A protein surface that mixes charged side chains, nonpolar groups and exposed backbone poses a problem of compensation. A binder must strip water from these groups and offer each something suitable in return, whether an opposite charge, close packing or a hydrogen bond. Here the surface belonged to bovine NTF2-related export protein 1, and the binder was a nanobody with three variable loops, CDR1, CDR2 and CDR3.

Target sequence: ASVDFKTYVGQACRAAEEFVNVYYSTMDKRRRLLSRLYMGTATLVWNGNAVSGQESLSEFFEMLPSSEFQINVVDCQPVHDEATPSQTTVLVVICGTVKFEGNKQRDFNQNFILTAQASPSNTVWKIASDCFRFQDWAC

Starting nanobody: QGQLVESGGGLVQPGGSLRLSCADAGDTFREDAIAWYRQAPGKERELVARIKSDGDIYYADFVKGRFTISRDNAKSTLYLQMNSLKPEDTAMYYCARYELNRRILIATHYWGQGTRVTVSA

All structures and outcomes were predicted by computation, and none was measured in an experiment. In each round, a script applied mutations to the incumbent, the best nanobody so far. Residues are numbered sequentially along each chain, not by an antibody scheme.

Round 1 made three mutations in CDR3: p.Arg102His, p.Ile104Asn and p.Leu105Tyr. The starting nanobody could not be placed reliably on the target, so the old residues had no assignable partners. The variant ranked just as poorly and was dropped. Its placement was also too uncertain to interpret.

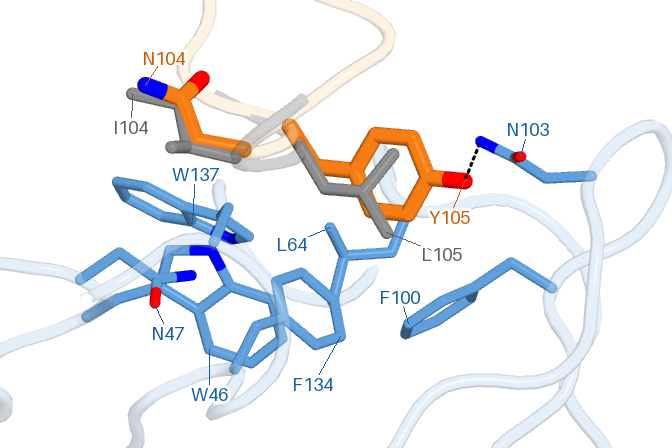
Mutations p.Leu105Tyr and p.Ile104Asn, with old side chains in gray, new ones in orange and target residues, including Trp46, Asn47 and Phe100, in blue. Here and below, any dashes link polar atoms that lie close in one sampled model; the text goes by what most predictions agree on, which may be fewer bonds.

Round 2 applied p.Leu100Met and p.Leu105Ile to the same unplaced loop. By the model, binding was no more likely, and the start remained the incumbent. These exchanges among nonpolar side chains left the orientation unresolved.

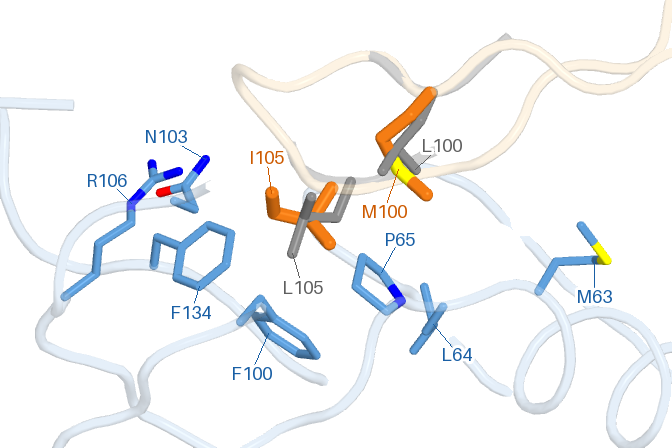
Mutations p.Leu105Ile and p.Leu100Met, with target Met63, Pro65 and Phe100.

Round 3 replaced three consecutive nonpolar residues, also without known partners, through p.Ile104Ser, p.Leu105Ser and p.Ile106His. The ranking stayed equally low, and nothing was kept. The more polar loop gave no dependable complex either.

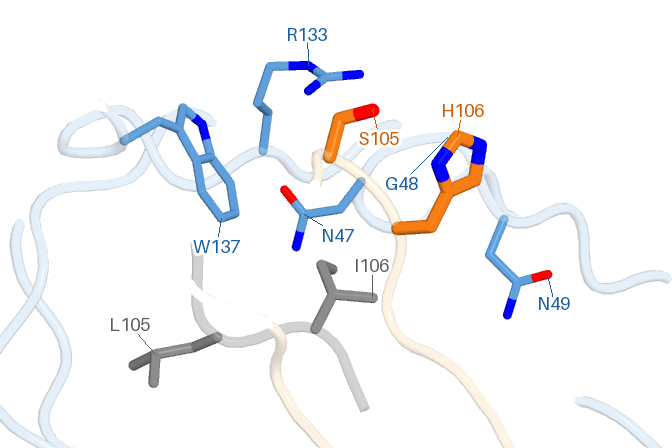
Mutations p.Leu105Ser and p.Ile106His, with target Asn47, Asn49 and Trp137 and the old binder superimposed on the new pose.

Round 4 introduced p.Leu105Met, p.Ala107Ile and p.His109Lys, again at CDR3 positions with undefined contacts. This variant ranked far higher and became the incumbent. Binder Met105 formed a backbone hydrogen bond to Trp46, on a target strand, and nestled among target Trp46, Pro65, Phe100, Asn103 and Phe134. Binder Ile107 lay against target Met63 and Leu64, while Lys109 formed a salt bridge with Glu59 on a target helix. Flexible methionine plausibly fitted the largely aromatic pocket, and isoleucine offered more nonpolar surface than alanine, but the three contributions were not separated.

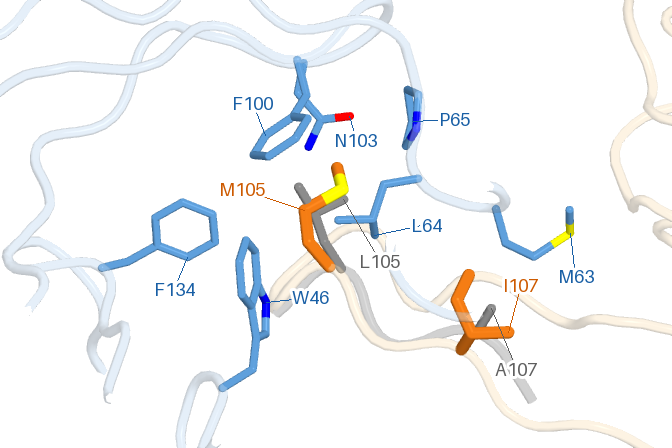
Mutations p.Leu105Met and p.Ala107Ile, with target Trp46, Met63, Leu64, Phe100 and Phe134.

Round 5 tested p.Lys52Arg and p.Arg103Met. Lys52, in CDR2, had hydrogen-bonded to the backbone of target Glu62 and touched Met63, while the backbone of Arg103 bonded to target Arg106. The modelled interaction barely changed, so the incumbent stayed. Both hydrogen bonds survived, although Arg52 lost the packing contact. A bond made through the backbone presumably cared little which side chain occupied binder position 103.

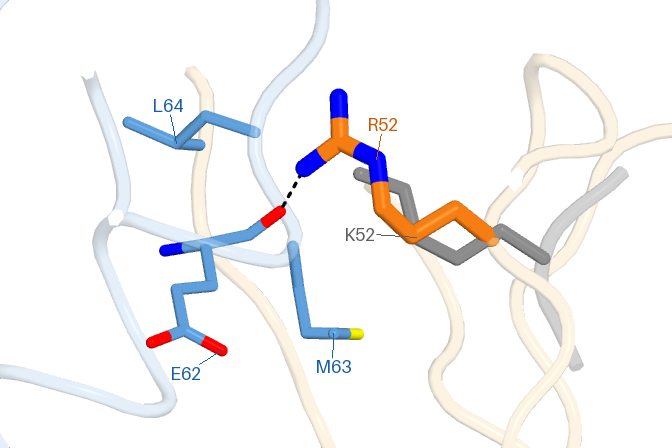
Mutation p.Lys52Arg, with target Glu62, Met63 and Leu64.

Round 6 paired p.Arg102Ser with p.Ile104Met. Arg102 had hydrogen-bonded to target Asn103 and the backbone of Glu101. Ile104 had rested on target Asn47 and used its own backbone to bond to Trp46 and Asn47. The pair ranked about level and was not retained. Met104 preserved those contacts, whereas Ser102 only grazed the target. Gains elsewhere, including a salt bridge from binder Lys52 to target Glu62, may have compensated.

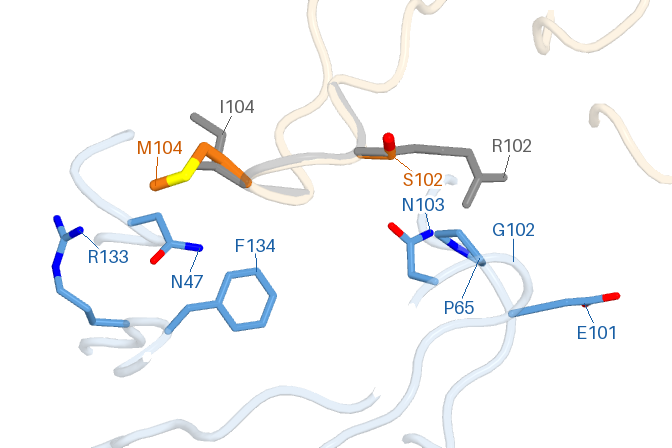
Mutations p.Ile104Met and p.Arg102Ser, with target Asn47, Glu101 and Asn103.

Round 7 combined p.Arg102Thr, p.Ile106Trp and p.Ile107Leu. On the target, the arginine had engaged Glu101 and Asn103, the first isoleucine Asn49, and the second Met63 and Leu64. Predicted binding was essentially unchanged, leaving the incumbent in place. Trp106 spread across target Trp46, Asn49, Val51 and Phe60, but Leu107 kept only Met63, and Thr102 made just a backbone bond to target Arg106. Broader packing at one position may have been offset at the others.

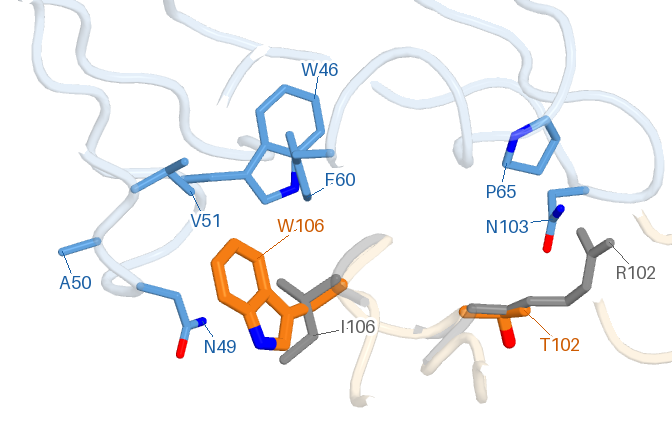
Mutations p.Ile106Trp and p.Arg102Thr, with target Trp46, Asn49, Phe60 and Asn103.

In round 8, p.Ile107Phe altered the residue touching target Met63 and Leu64, and p.Lys109Glu reversed the charge facing target Glu59. The variant was about as likely to bind, by the model, and was set aside. Phe107 additionally reached target Phe60, while Glu109 found no lasting partner. Either the salt bridge mattered little or the added packing masked its loss.

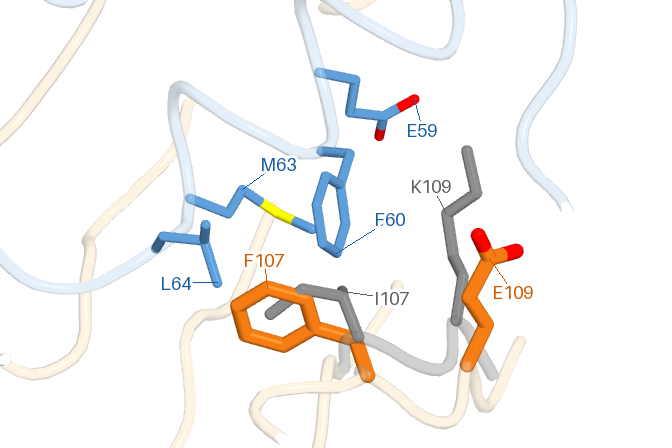
Mutations p.Ile107Phe and p.Lys109Glu, with target Glu59, Phe60, Met63 and Leu64.

Round 9 brought p.Asp56Ser and p.Arg103Glu. Asp56 had formed a salt bridge with target Arg32, and Arg103 a backbone bond with target Arg106. Neither the ranking, which hardly moved, nor the incumbent was upset. Ser56 lost the bridge, as binder Lys52 gained one with target Glu62. Glu103 kept the backbone bond despite its reversed charge, again suggesting a tolerant position.

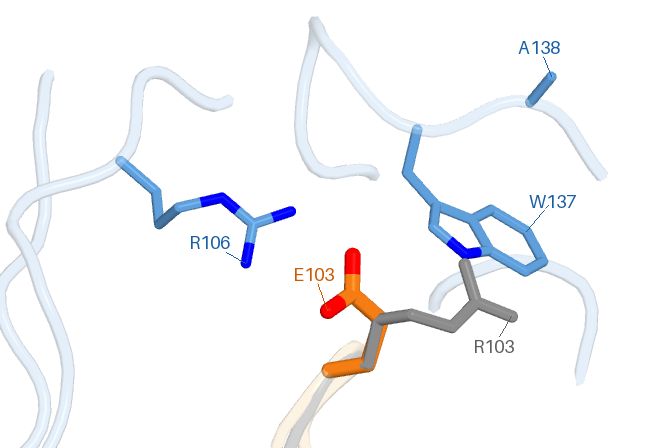
Mutation p.Arg103Glu, with target Arg106, Trp137 and Ala138.

Round 10 tested p.Tyr58Lys and p.Ile104Thr. Tyr58, in CDR2, had lacked a steady partner, while Ile104 had made backbone bonds to target Trp46 and Asn47 and leaned on the latter. The pair was predicted to improve binding and was carried forward. Lys58 lay against target Glu62 in a salt bridge, Thr104 retained the backbone bonds, and binder Ile57 gained a backbone bond to target Arg32. A positive charge beside the acidic helix was a likely reason, although the threonine may have contributed.

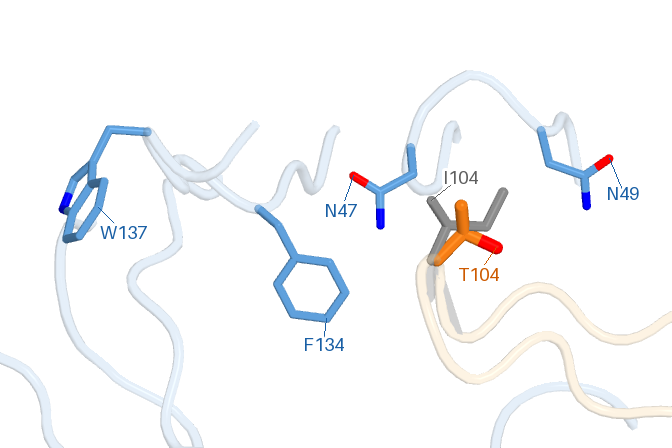
Mutation p.Ile104Thr, with target Asn47, Asn49, Phe134 and Trp137.

Round 11 made p.Arg102Tyr and p.Lys109Asn, replacing the arginine bonded to target Glu101 and Asn103 and the lysine paired with target Glu59. The modelled interaction got stronger, and both mutations entered the incumbent. Tyr102 kept only a backbone bond to target Asn103, and Asn109 made no persistent contact. Elsewhere, binder Arg50 took up a salt bridge with target Glu59, and framework Leu47 touched that glutamate and made a backbone bond to target Glu55. The mutated residues' own contacts did not explain the gain, which may have come from this rearrangement along the helix.

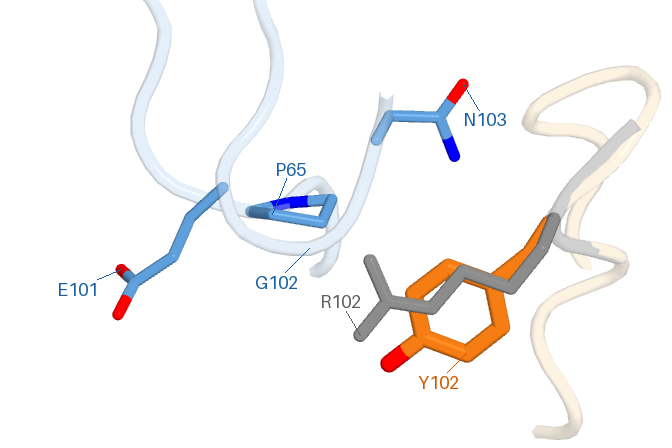
Mutation p.Arg102Tyr, with target Pro65, Glu101 and Asn103.

Round 12 combined p.Ala33Pro, p.Tyr102Arg and p.Ile107Val. Ala33, in CDR1, had touched target Met63, Tyr102 had bonded to target Asn103, and Ile107 by now lay on target Phe60 and Met63. The variant ranked alongside the incumbent without displacing it. Proline and valine kept the same partners, and Arg102 recovered its earlier hydrogen bonds. Those bonds may have added little, or been offset by losses such as the bridge from binder Asp56 to target Arg32.

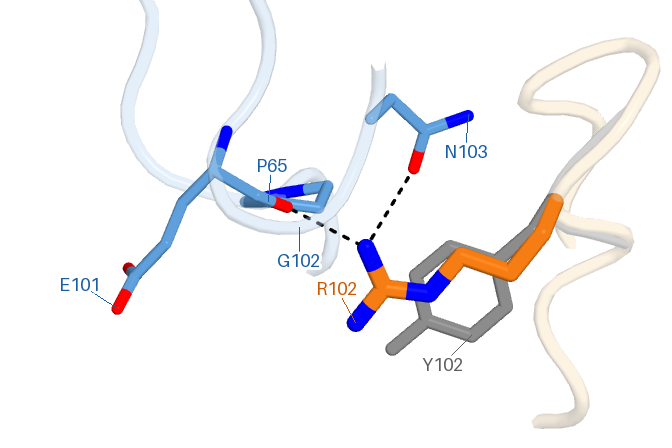
Mutation p.Tyr102Arg, with target Glu101, Gly102 and Asn103.

Round 13 introduced p.Asp56Ser, p.Tyr98Leu and p.Thr108Arg. Asp56 had paired with target Arg32, Tyr98 had hydrogen-bonded to target Glu59 and rested on Met63, and Thr108 had no regular partner. Together the mutations were predicted to impair binding and were rejected. Leu98 scarcely reached the helix, Ser56 and Arg108 held no steady contacts, and binder Leu47 lost its bond to target Glu55. Since p.Asp56Ser had been tolerated in round 9, losing the tyrosine was a plausible cause, though not an isolated one.

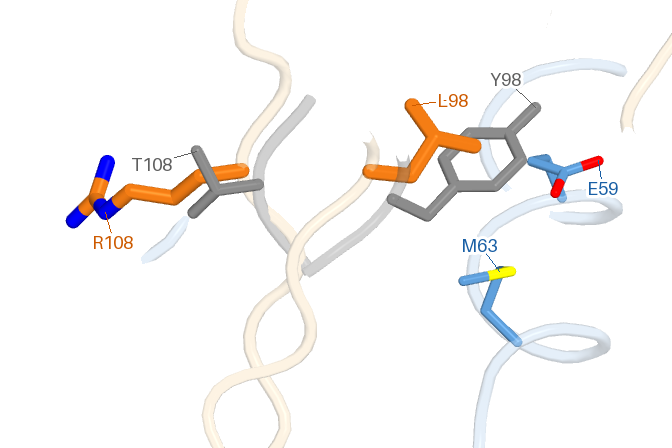
Mutations p.Tyr98Leu and p.Thr108Arg, with target Glu59 and Met63.

Round 14 applied p.Asp56Ser, p.Lys58Tyr and p.Tyr98Phe. Asp56 and Tyr98 had the partners just described, and Lys58 in this incumbent bridged to target Glu59 and Glu62 and hydrogen-bonded to target Ser58. The variant ranked far lower and was discarded. Ser56 had no steady partner, Tyr58 lay on target Arg32, and Phe98 touched target Glu59 and Met63 without a hydroxyl to bond with. Removing several polar links at once probably cost more than aromatic packing could repay.

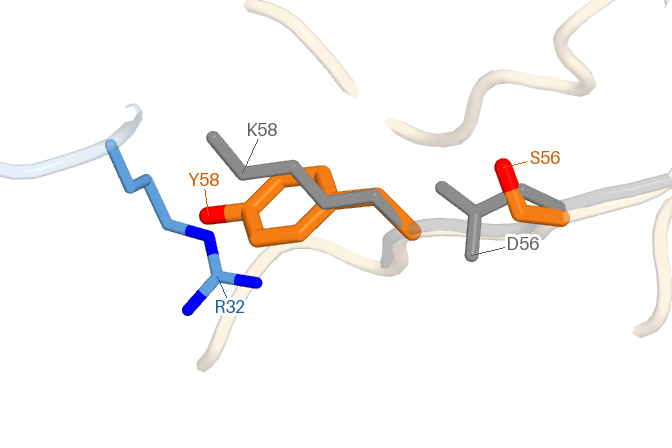
Mutations p.Lys58Tyr and p.Asp56Ser, with target Arg32 and the old binder superimposed on the new pose.

Round 15 tested p.Lys58Tyr, p.Tyr98Leu and p.Tyr102Arg, changing two residues that held the acidic helix and one bonded to target Asn103. By the model, this variant was less likely to bind, so the incumbent stood. Tyr58 had no stable contact, Leu98 kept only target Met63, and binder Arg50 lost its bridge to target Glu59. The bond regained from Arg102 to target Glu101 apparently could not make up for these losses.

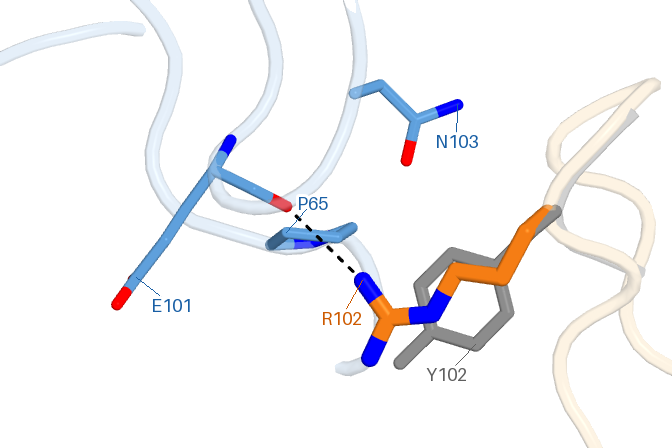
Mutation p.Tyr102Arg, with target Pro65, Glu101 and Asn103.

Round 16 paired p.Ile107Val, at the contact with target Phe60 and Met63, with p.Asn109His, at a position lacking a steady partner. The modelled interaction was about as strong as before, and neither mutation was adopted. Val107 kept both partners, and His109 remained unengaged. Tolerance of the original histidine suggested that the gain in round 4 owed more to binder position 105, 107 or both.

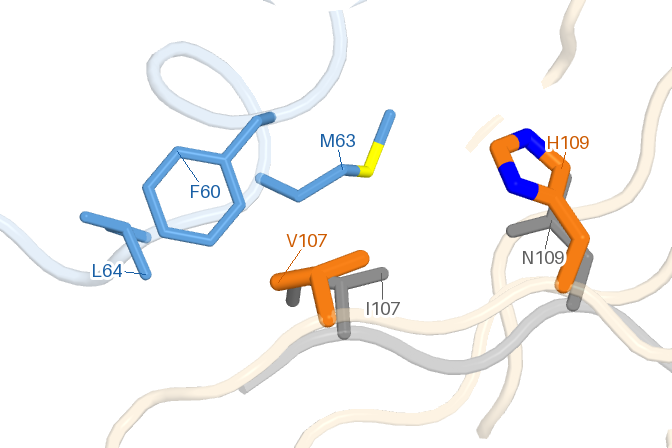
Mutations p.Ile107Val and p.Asn109His, with target Phe60, Met63 and Leu64.

Round 17 made p.Ala33Pro and p.Tyr102Arg, at residues that had contacted target Met63 and Asn103, respectively. The ranking was much the same, and the incumbent was retained. Pro33 preserved the packing and Arg102 restored its hydrogen bonds, but as in round 12, the extra bonds brought no evident net benefit.

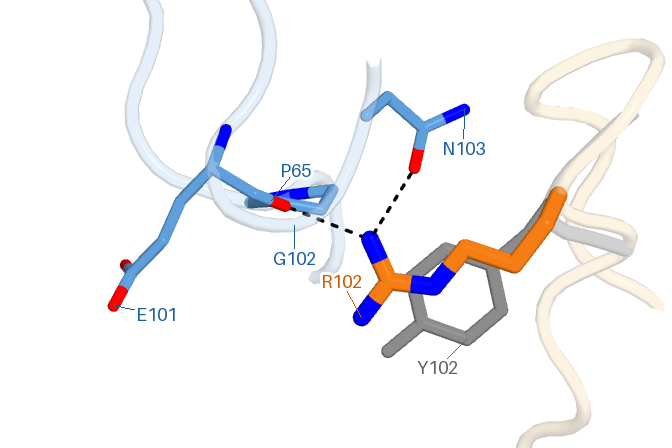
Mutation p.Tyr102Arg, with target Pro65, Glu101, Gly102 and Asn103.

The best design overall came from round 11 and carried p.Tyr58Lys, p.Arg102Tyr, p.Ile104Thr, p.Leu105Met, p.Ala107Ile and p.His109Asn. It ranked far higher than the start, although its interface was predicted with only moderate confidence.

Final nanobody: QGQLVESGGGLVQPGGSLRLSCADAGDTFREDAIAWYRQAPGKERELVARIKSDGDIKYADFVKGRFTISRDNAKSTLYLQMNSLKPEDTAMYYCARYELNYRTMIITNYWGQGTRVTVSA

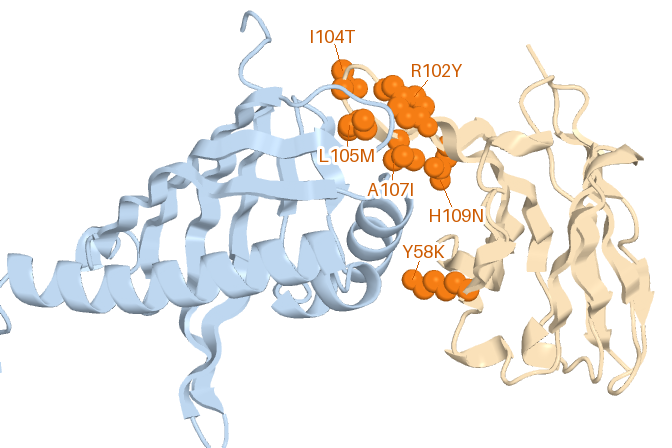
The whole final complex, with the target in pale blue, the binder in pale orange and side chains that differ from the start as orange spheres.

The predictions favored a CDR3 that combined nonpolar packing with backbone hydrogen bonds. Binder Met105 sat among target Trp46, Phe100 and Phe134, while position 107 covered target Met63, with isoleucine, valine, leucine and phenylalanine all accommodated. Designs lacking both Met105 and a side chain larger than alanine at 107 never found a reliable orientation. Binder positions 102 to 104 bonded largely through their backbone and accepted varied side chains, and position 109 needed no positive charge.

Along the target's acidic helix, the predictions favored positive charges and hydrogen-bond donors: binder Arg50 and Lys58 facing target Glu59 and Glu62, and binder Tyr98 bonding to Glu59 while covering Met63. Binder Asp56 complemented target Arg32, although that bridge seemed dispensable by itself. Every variant that ranked below its incumbent had replaced Tyr98 together with Lys58, Asp56 or both, so the clearest thing to avoid was stripping several of these polar contacts at once.